The target was a DUF2835 family protein from Catenovulum, possibly just one domain of it: MSYYQIYFFSLDVSYQECSVFYTGQLPNVLLISECGKRIQVPTSNLRRFINSSGLKGRFRMLVDSNNKIMSFEQTS

The starting binder was a nanobody, numbered here sequentially along its chain: QVQLQESGGGLVQAGGSLRLSCAASGSILDFLFSTWYRQAPGKQREWVATMQRIGIRNYASSVEGRFTLSRDNAKNTVYLQMNSLKPEDTAVYYCNLEGEYDEYWGQGTQVTVSS

Predicted structure:
């Protein structure tokens, strides 16, 4: 039997502030889900969504029963 | 010791806007998180939105798209812009600054949204 937990994030990071994700000194970043939970997310999951407007939008993360991230995708 | 003072609350009609301010007596950049909570009568305190020192802003689903966090580091002030207000947004709004070892709360500001 397998199941997973679904988390949503409404993120708003300016383009200038996104430089922190490229320095290599932040392998993980603390995000706060829409329900208020604080979750460490590898910065590698975030970089591909950064554009000239920054990192903005709504994201879905699937986590298995061992707290392994199975997916992180932008939904809007 | 840091002191926080919320302001900007009041009575507003549904669909209206308010901007809350949280003025700190010290540098807000000394803290990891700047958070707004709210508490309606008879309910538990509810998380509304958080801004991290590194600029990441997160919102509760109930306010996403309507509320916007900002800050003015020179004035040591965090702002919550509240648009498209609904009666269910009626609450006392509290500002919280959280560091590695310390945490401070304001006394709250009342927001009342009439239909």

The site was mostly strand, taking in target Ser10 to Val13 and Val29 to Ser33, with Arg38 nearby and Glu17 and Phe21 on a helix. The binder met it with CDR2, framework residues including Trp47, and side chains from CDR1 and CDR3. All structures and binding changes here are a model's predictions, not observations.

The first step combined T50E, R57K and E98W, and by the model's reckoning the variant bound more weakly than the starting design, our initial baseline. Binder Thr50 had rested on target Ile32, while Arg57 and Glu98 formed salt bridges to target Asp12 and Arg38. The variant could not be placed reliably, but a carboxylate beside isoleucine and the loss of Glu98's charge were both plausible costs.

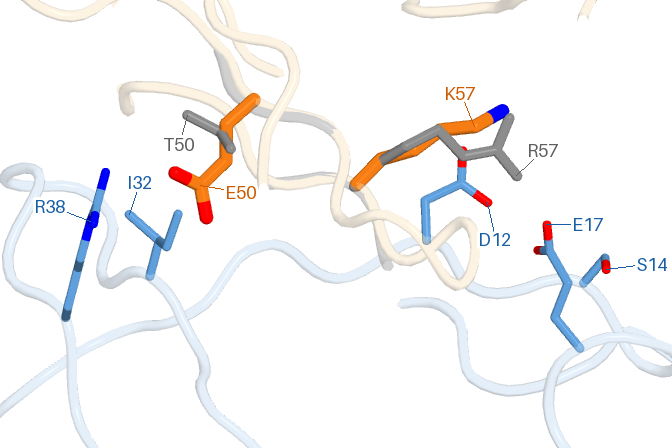
R57K and T50E laid onto the baseline pose near target Asp12 and Ile32, with old side chains gray, new ones orange and target residues blue. Here and below, any dashes link polar atoms that lie close in one sampled model; the discussion ignores those that don't recur across predictions.

When I54Y and I56H were introduced, predicted binding weakened. Binder Ile54 had only grazed the target, but Ile56 sat in a hydrophobic patch of target Val13, Phe21, Val29 and Leu31. A polar imidazole probably suited that patch poorly, though the variant's pose was too uncertain to tell.

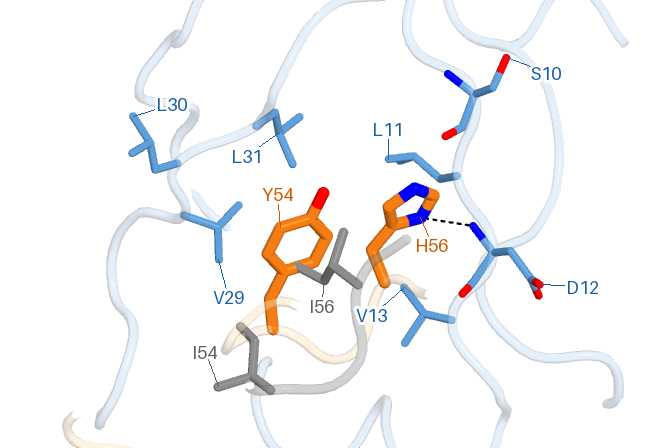
I54Y and I56H near target Val13, Val29 and Leu31.

According to the model, T50R, I56P and R57G together decreased binding, and no dependable pose emerged. Binder Arg57 had hydrogen-bonded to target Asp12 backbone to backbone, as paired strands do. Proline followed by glycine tends to disrupt that geometry, and arginine at 50 would have brought a long, charged side chain to target Ile32.

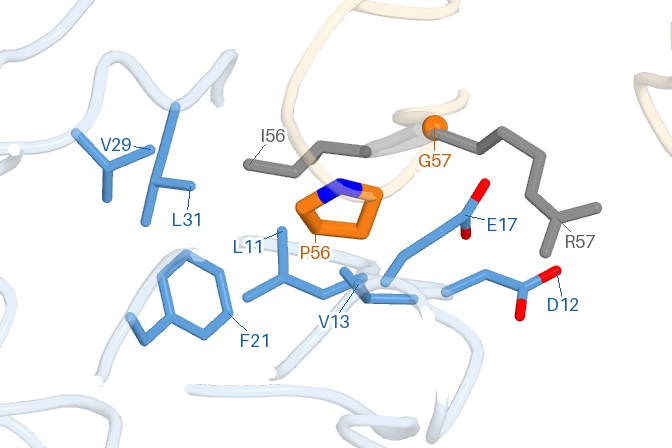
I56P and R57G laid onto the baseline pose near target Asp12, Val13 and Phe21.

For F33M, Q52T and R57K, the computed effect was unfavorable. In the baseline, binder Phe33 lay against target Leu30 and Arg38, and Gln52 hydrogen-bonded to the Leu30 backbone. Threonine may have been too short to reach that backbone, but with the placement in doubt I could not single out any substitution.

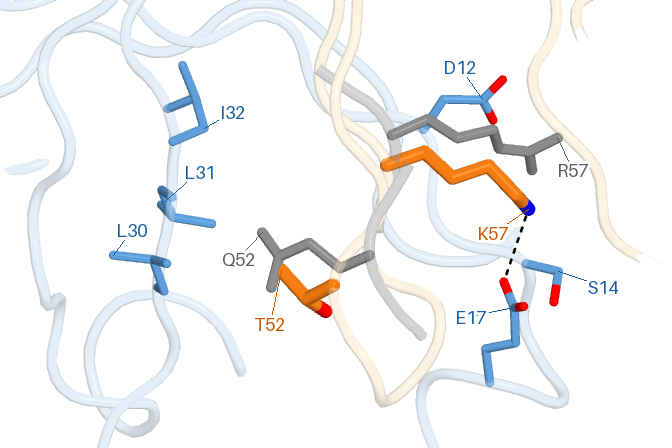
R57K and Q52T near target Asp12 and Leu30.

Predicted binding by the F33D, I54Y, G55Y variant trailed that of the baseline, again without a trustworthy pose. Aspartate might have paired with target Arg38, but it offered little nonpolar surface to Leu30. The tyrosines added considerable bulk where the binder had just brushed target Glu17.

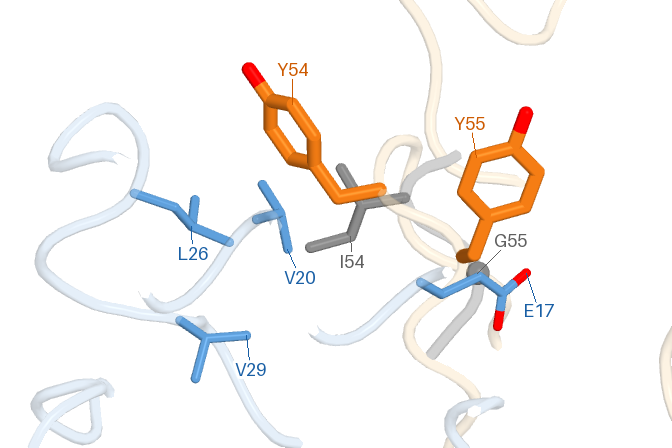
I54Y and G55Y near target Glu17, Leu26 and Val29.

Next came F33L with E98P, which the model rated a weaker binder. Both original side chains had engaged target Arg38, Phe33 by packing and Glu98 by charge. The new geometry was unresolved, but proline could not have kept the salt bridge and would have constrained CDR3.

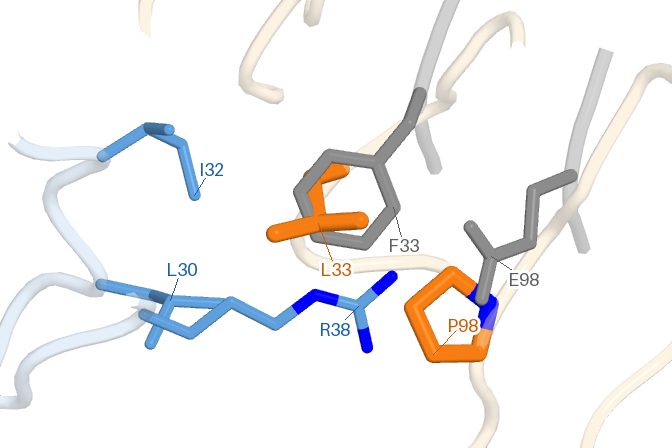
F33L and E98P near target Leu30 and Arg38.

With R57K and N58S introduced, predicted binding improved greatly, and this variant became the baseline. Binder Lys57 kept the backbone pairing and packing with target Asp12, but lost arginine's salt bridge and its additional hydrogen bond to the Asp12 backbone. Ser58 still touched target Ile32, without asparagine's hydrogen bond to its backbone.

Losing polar contacts hardly explained the gain. Perhaps smaller side chains let the strands settle together, since the new baseline also had binder Tyr59 paired with the backbone of target Ser10. Neither substitution was tested alone.

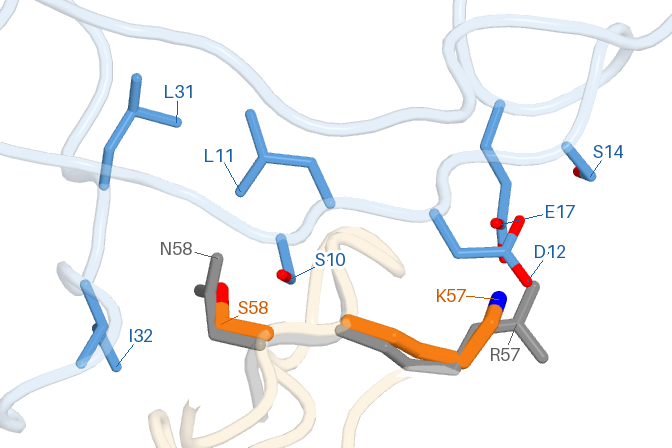
R57K and N58S near target Ser10, Asp12 and Ile32.

In the model, F33V, G55R and Y59E sharply decreased binding and left the pose undetermined. Arginine at 55 could in principle have paired with target Glu17. However, valine shortened the side chain reaching toward target Leu30 and Arg38, and glutamate replaced the ring lying on target Ser10, so lost packing was a reasonable suspicion.

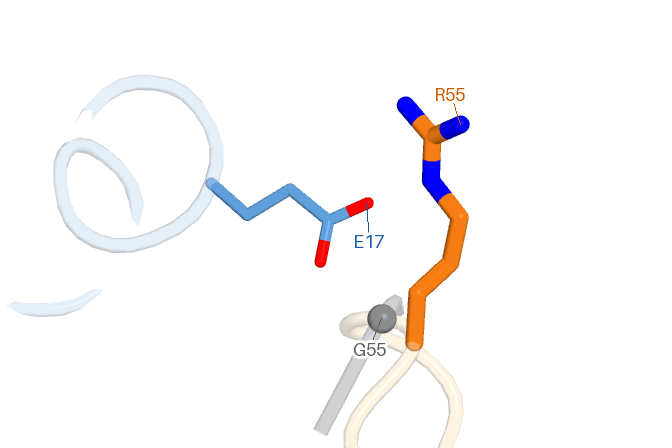
G55R near target Glu17.

The predicted effect of F33W with S58Y was strongly unfavorable. Both enlarged side chains already in contact with the target, at Leu30 and Arg38 for Phe33 and at Ile32 for Ser58. The big, rigid rings may have crowded the interface, although there was no credible pose in which to check.

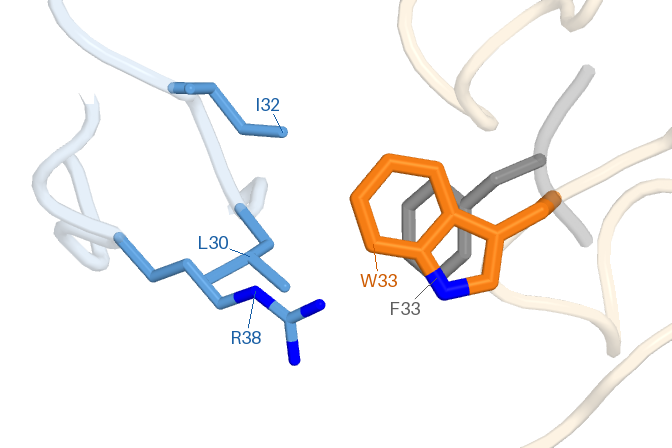
F33W near target Leu30, Ile32 and Arg38.

Computed binding by the G55K, I56L variant fell short of the baseline. Where glycine had made only glancing contact, binder Lys55 formed a salt bridge with target Glu17, but binder Arg71 lost its own, so one bridge merely replaced another. Leu56 skimmed the hydrophobic patch where isoleucine had packed firmly on target Val13, Phe21 and Leu31. That suggested shape mattered here as well as hydrophobicity.

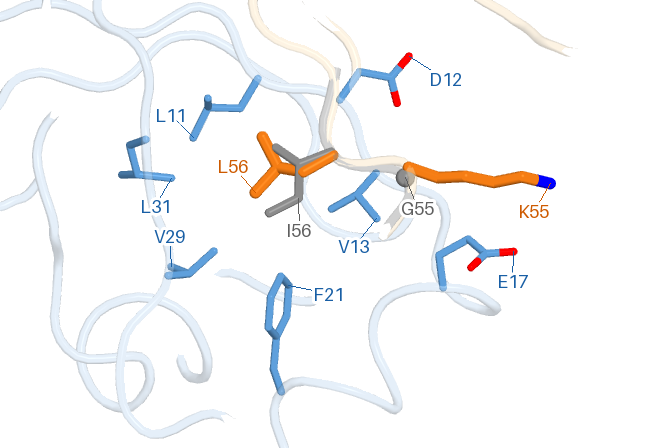
I56L and G55K near target Val13, Glu17, Phe21 and Leu31.

The F31Y, F33M, S58Q variant was, by the model's estimate, a much weaker binder. Binder position 31 had no consistent target contact before or after, and Met33 only grazed target Leu30 and Arg38. Gln58 extended its packing to target Leu11 and Leu31 and hydrogen-bonded to the Ile32 backbone, but binder Tyr59 lost its backbone bond to target Ser10. Glutamine may have gained its contacts at the expense of the neighboring strand pairing.

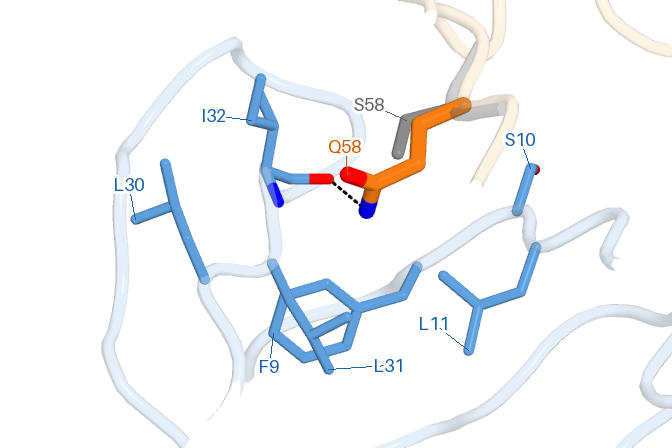
S58Q near target Ser10, Leu11, Leu31 and Ile32.

When F33M, S58M and Y101D went in, predicted binding stayed about the same, and the baseline was kept. Binder Met33 again made light contact, and position 101 stayed clear of the target. Met58 packed on target Leu11, Leu31 and Ile32, while binder Ile56 regained target Val29. The Tyr59 backbone bond survived, hinting that a flexible, nonpolar side chain fitted here better than glutamine's amide.

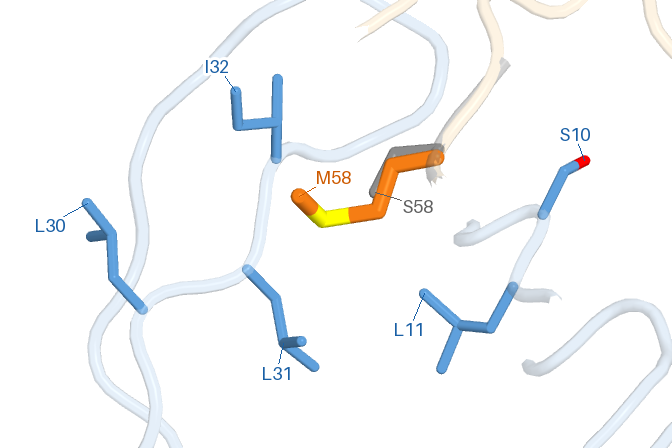
S58M near target Leu11, Leu31 and Ile32.

According to the calculation, S58Q with E98D greatly decreased binding, with no reliable placement. Glutamine again replaced the serine against target Ile32. Aspartate preserved the charge at binder position 98 but, being one methylene shorter, may have struggled to reach target Arg38.

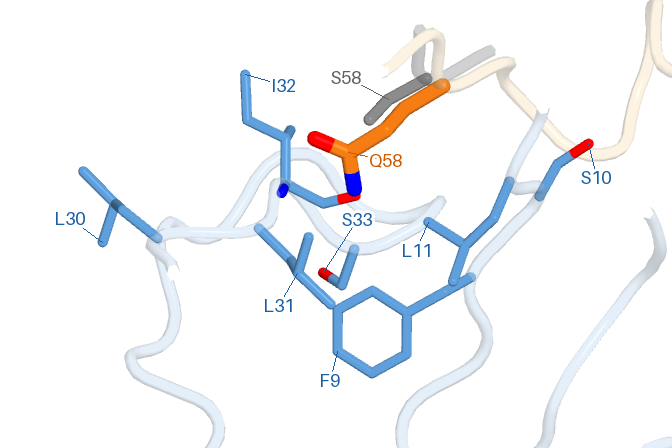
S58Q near target Leu11, Leu31 and Ile32.

For T50S and S58N, the modelled effect was heavily unfavorable. Without threonine's methyl group, binder Ser50 scarcely reached target Ile32, and binder Phe33 now packed there. Asn58 recovered its hydrogen bond to the Ile32 backbone, while binder Arg71 lost its salt bridge to target Glu17. The result fitted a preference for serine over asparagine at 58, though the loosened packing at 50 could equally have been responsible.

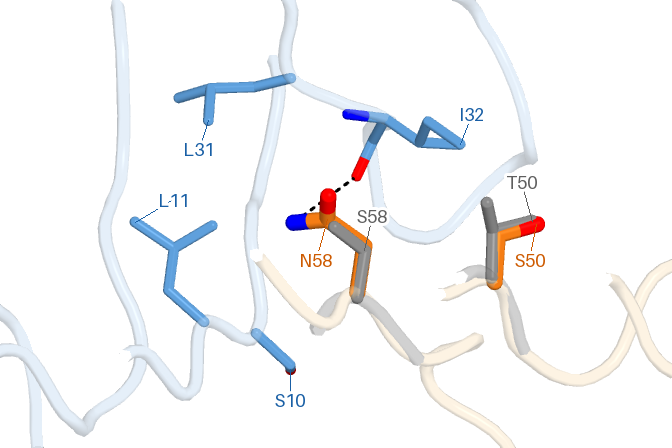
S58N and T50S near target Leu11, Leu31 and Ile32.

Predicted binding by the F33Q, T50A, G55Y variant lagged far behind the baseline. The substitutions put a polar amide by target Leu30, trimmed the side chain on target Ile32 and added a ring near target Glu17. Any of these could have hurt, and the pose was too doubtful to distinguish them.

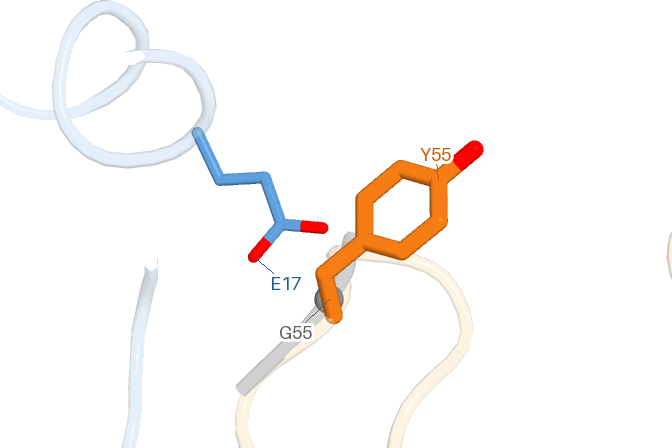
G55Y near target Glu17.

The model judged the F33L, S58Q, E98D variant a far weaker binder and could not position it convincingly. The glutamine and aspartate pair had already fared badly, and exchanging the binder's ring against target Leu30 and Arg38 for leucine brought no rescue.

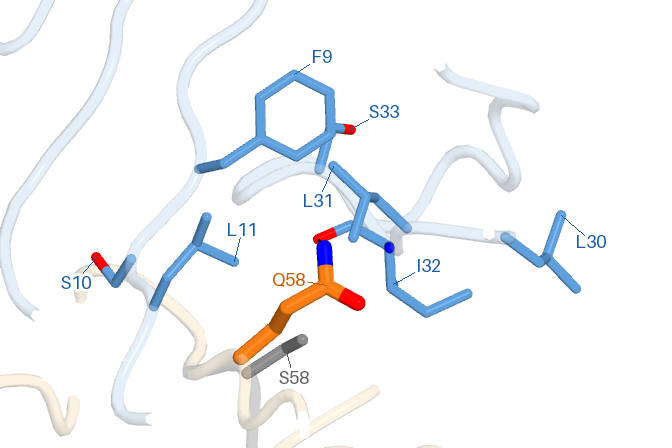
S58Q near target Ser10, Leu11 and Ile32.

Once I54V, I56G and Y59F were introduced, computed binding weakened markedly. Valine trimmed a peripheral residue and phenylalanine removed only a hydroxyl, whereas glycine deleted the whole side chain packed on target Val13, Phe21 and Leu31. I suspected the glycine most, though the pose was uncertain and the three were not separated.

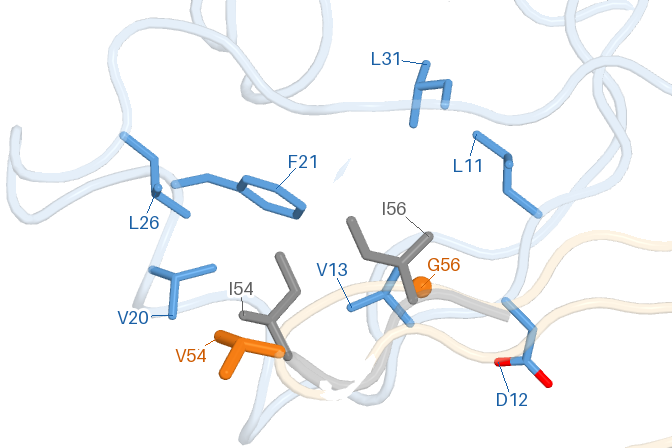
I56G and I54V laid onto the baseline pose near target Val13, Phe21 and Leu26.

According to the model, F33M, S34T and K57N increased binding, and all three were carried forward. Binder Met33 packed on target Arg38 but gave up Leu30, and Thr34, like serine, had no lasting target contact. Asn57 retained the backbone pairing and packing with target Asp12, so that contact evidently needed no positive charge. Binder Ile56 picked up target Val29 and Tyr59 picked up target Asp12, suggesting a closer fit along CDR2 that could not be credited to any one substitution.

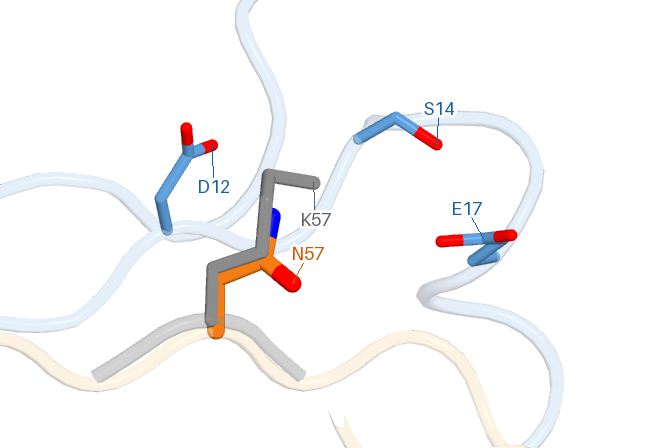
K57N near target Asp12, Ser14 and Glu17.

That variant was the best of the run, carrying F33M, S34T, R57N and N58S relative to the start. It was predicted to bind far better than the starting design, through a confidently modelled interface.

Its sequence was: QVQLQESGGGLVQAGGSLRLSCAASGSILDFLMTTWYRQAPGKQREWVATMQRIGINSYASSVEGRFTLSRDNAKNTVYLQMNSLKPEDTAVYYCNLEGEYDEYWGQGTQVTVSS

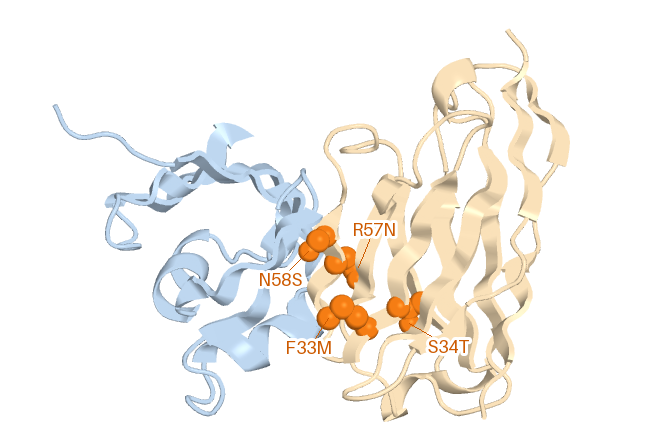
The final complex, with the target pale blue, the binder pale orange and side chains that differ from the start as orange spheres.

For this target, the predictions favored a CDR2 laid along the strand, with binder positions 57 and 59 pairing backbone to backbone with target Asp12 and Ser10. They favored isoleucine at 56 in the hydrophobic patch, asparagine or lysine at 57, and serine at 58, where methionine also appeared tolerable. Binder Thr50 rested on target Ile32, Gln52 bonded to the Leu30 backbone, and methionine or phenylalanine at 33 covered Arg38. The binder's Glu98 and Arg71 kept salt bridges to target Arg38 and Glu17, while its framework residues Trp47, Ser61 and Glu64, never varied, completed the interface.

The predictions argued against replacing binder Thr50, Ile56 or Glu98, adding bulk at 55, or putting glutamine or tyrosine at 58, though all of that evidence came from combined substitutions. Close packing and intact backbone pairing seemed to count for more than extra side-chain hydrogen bonds or charges.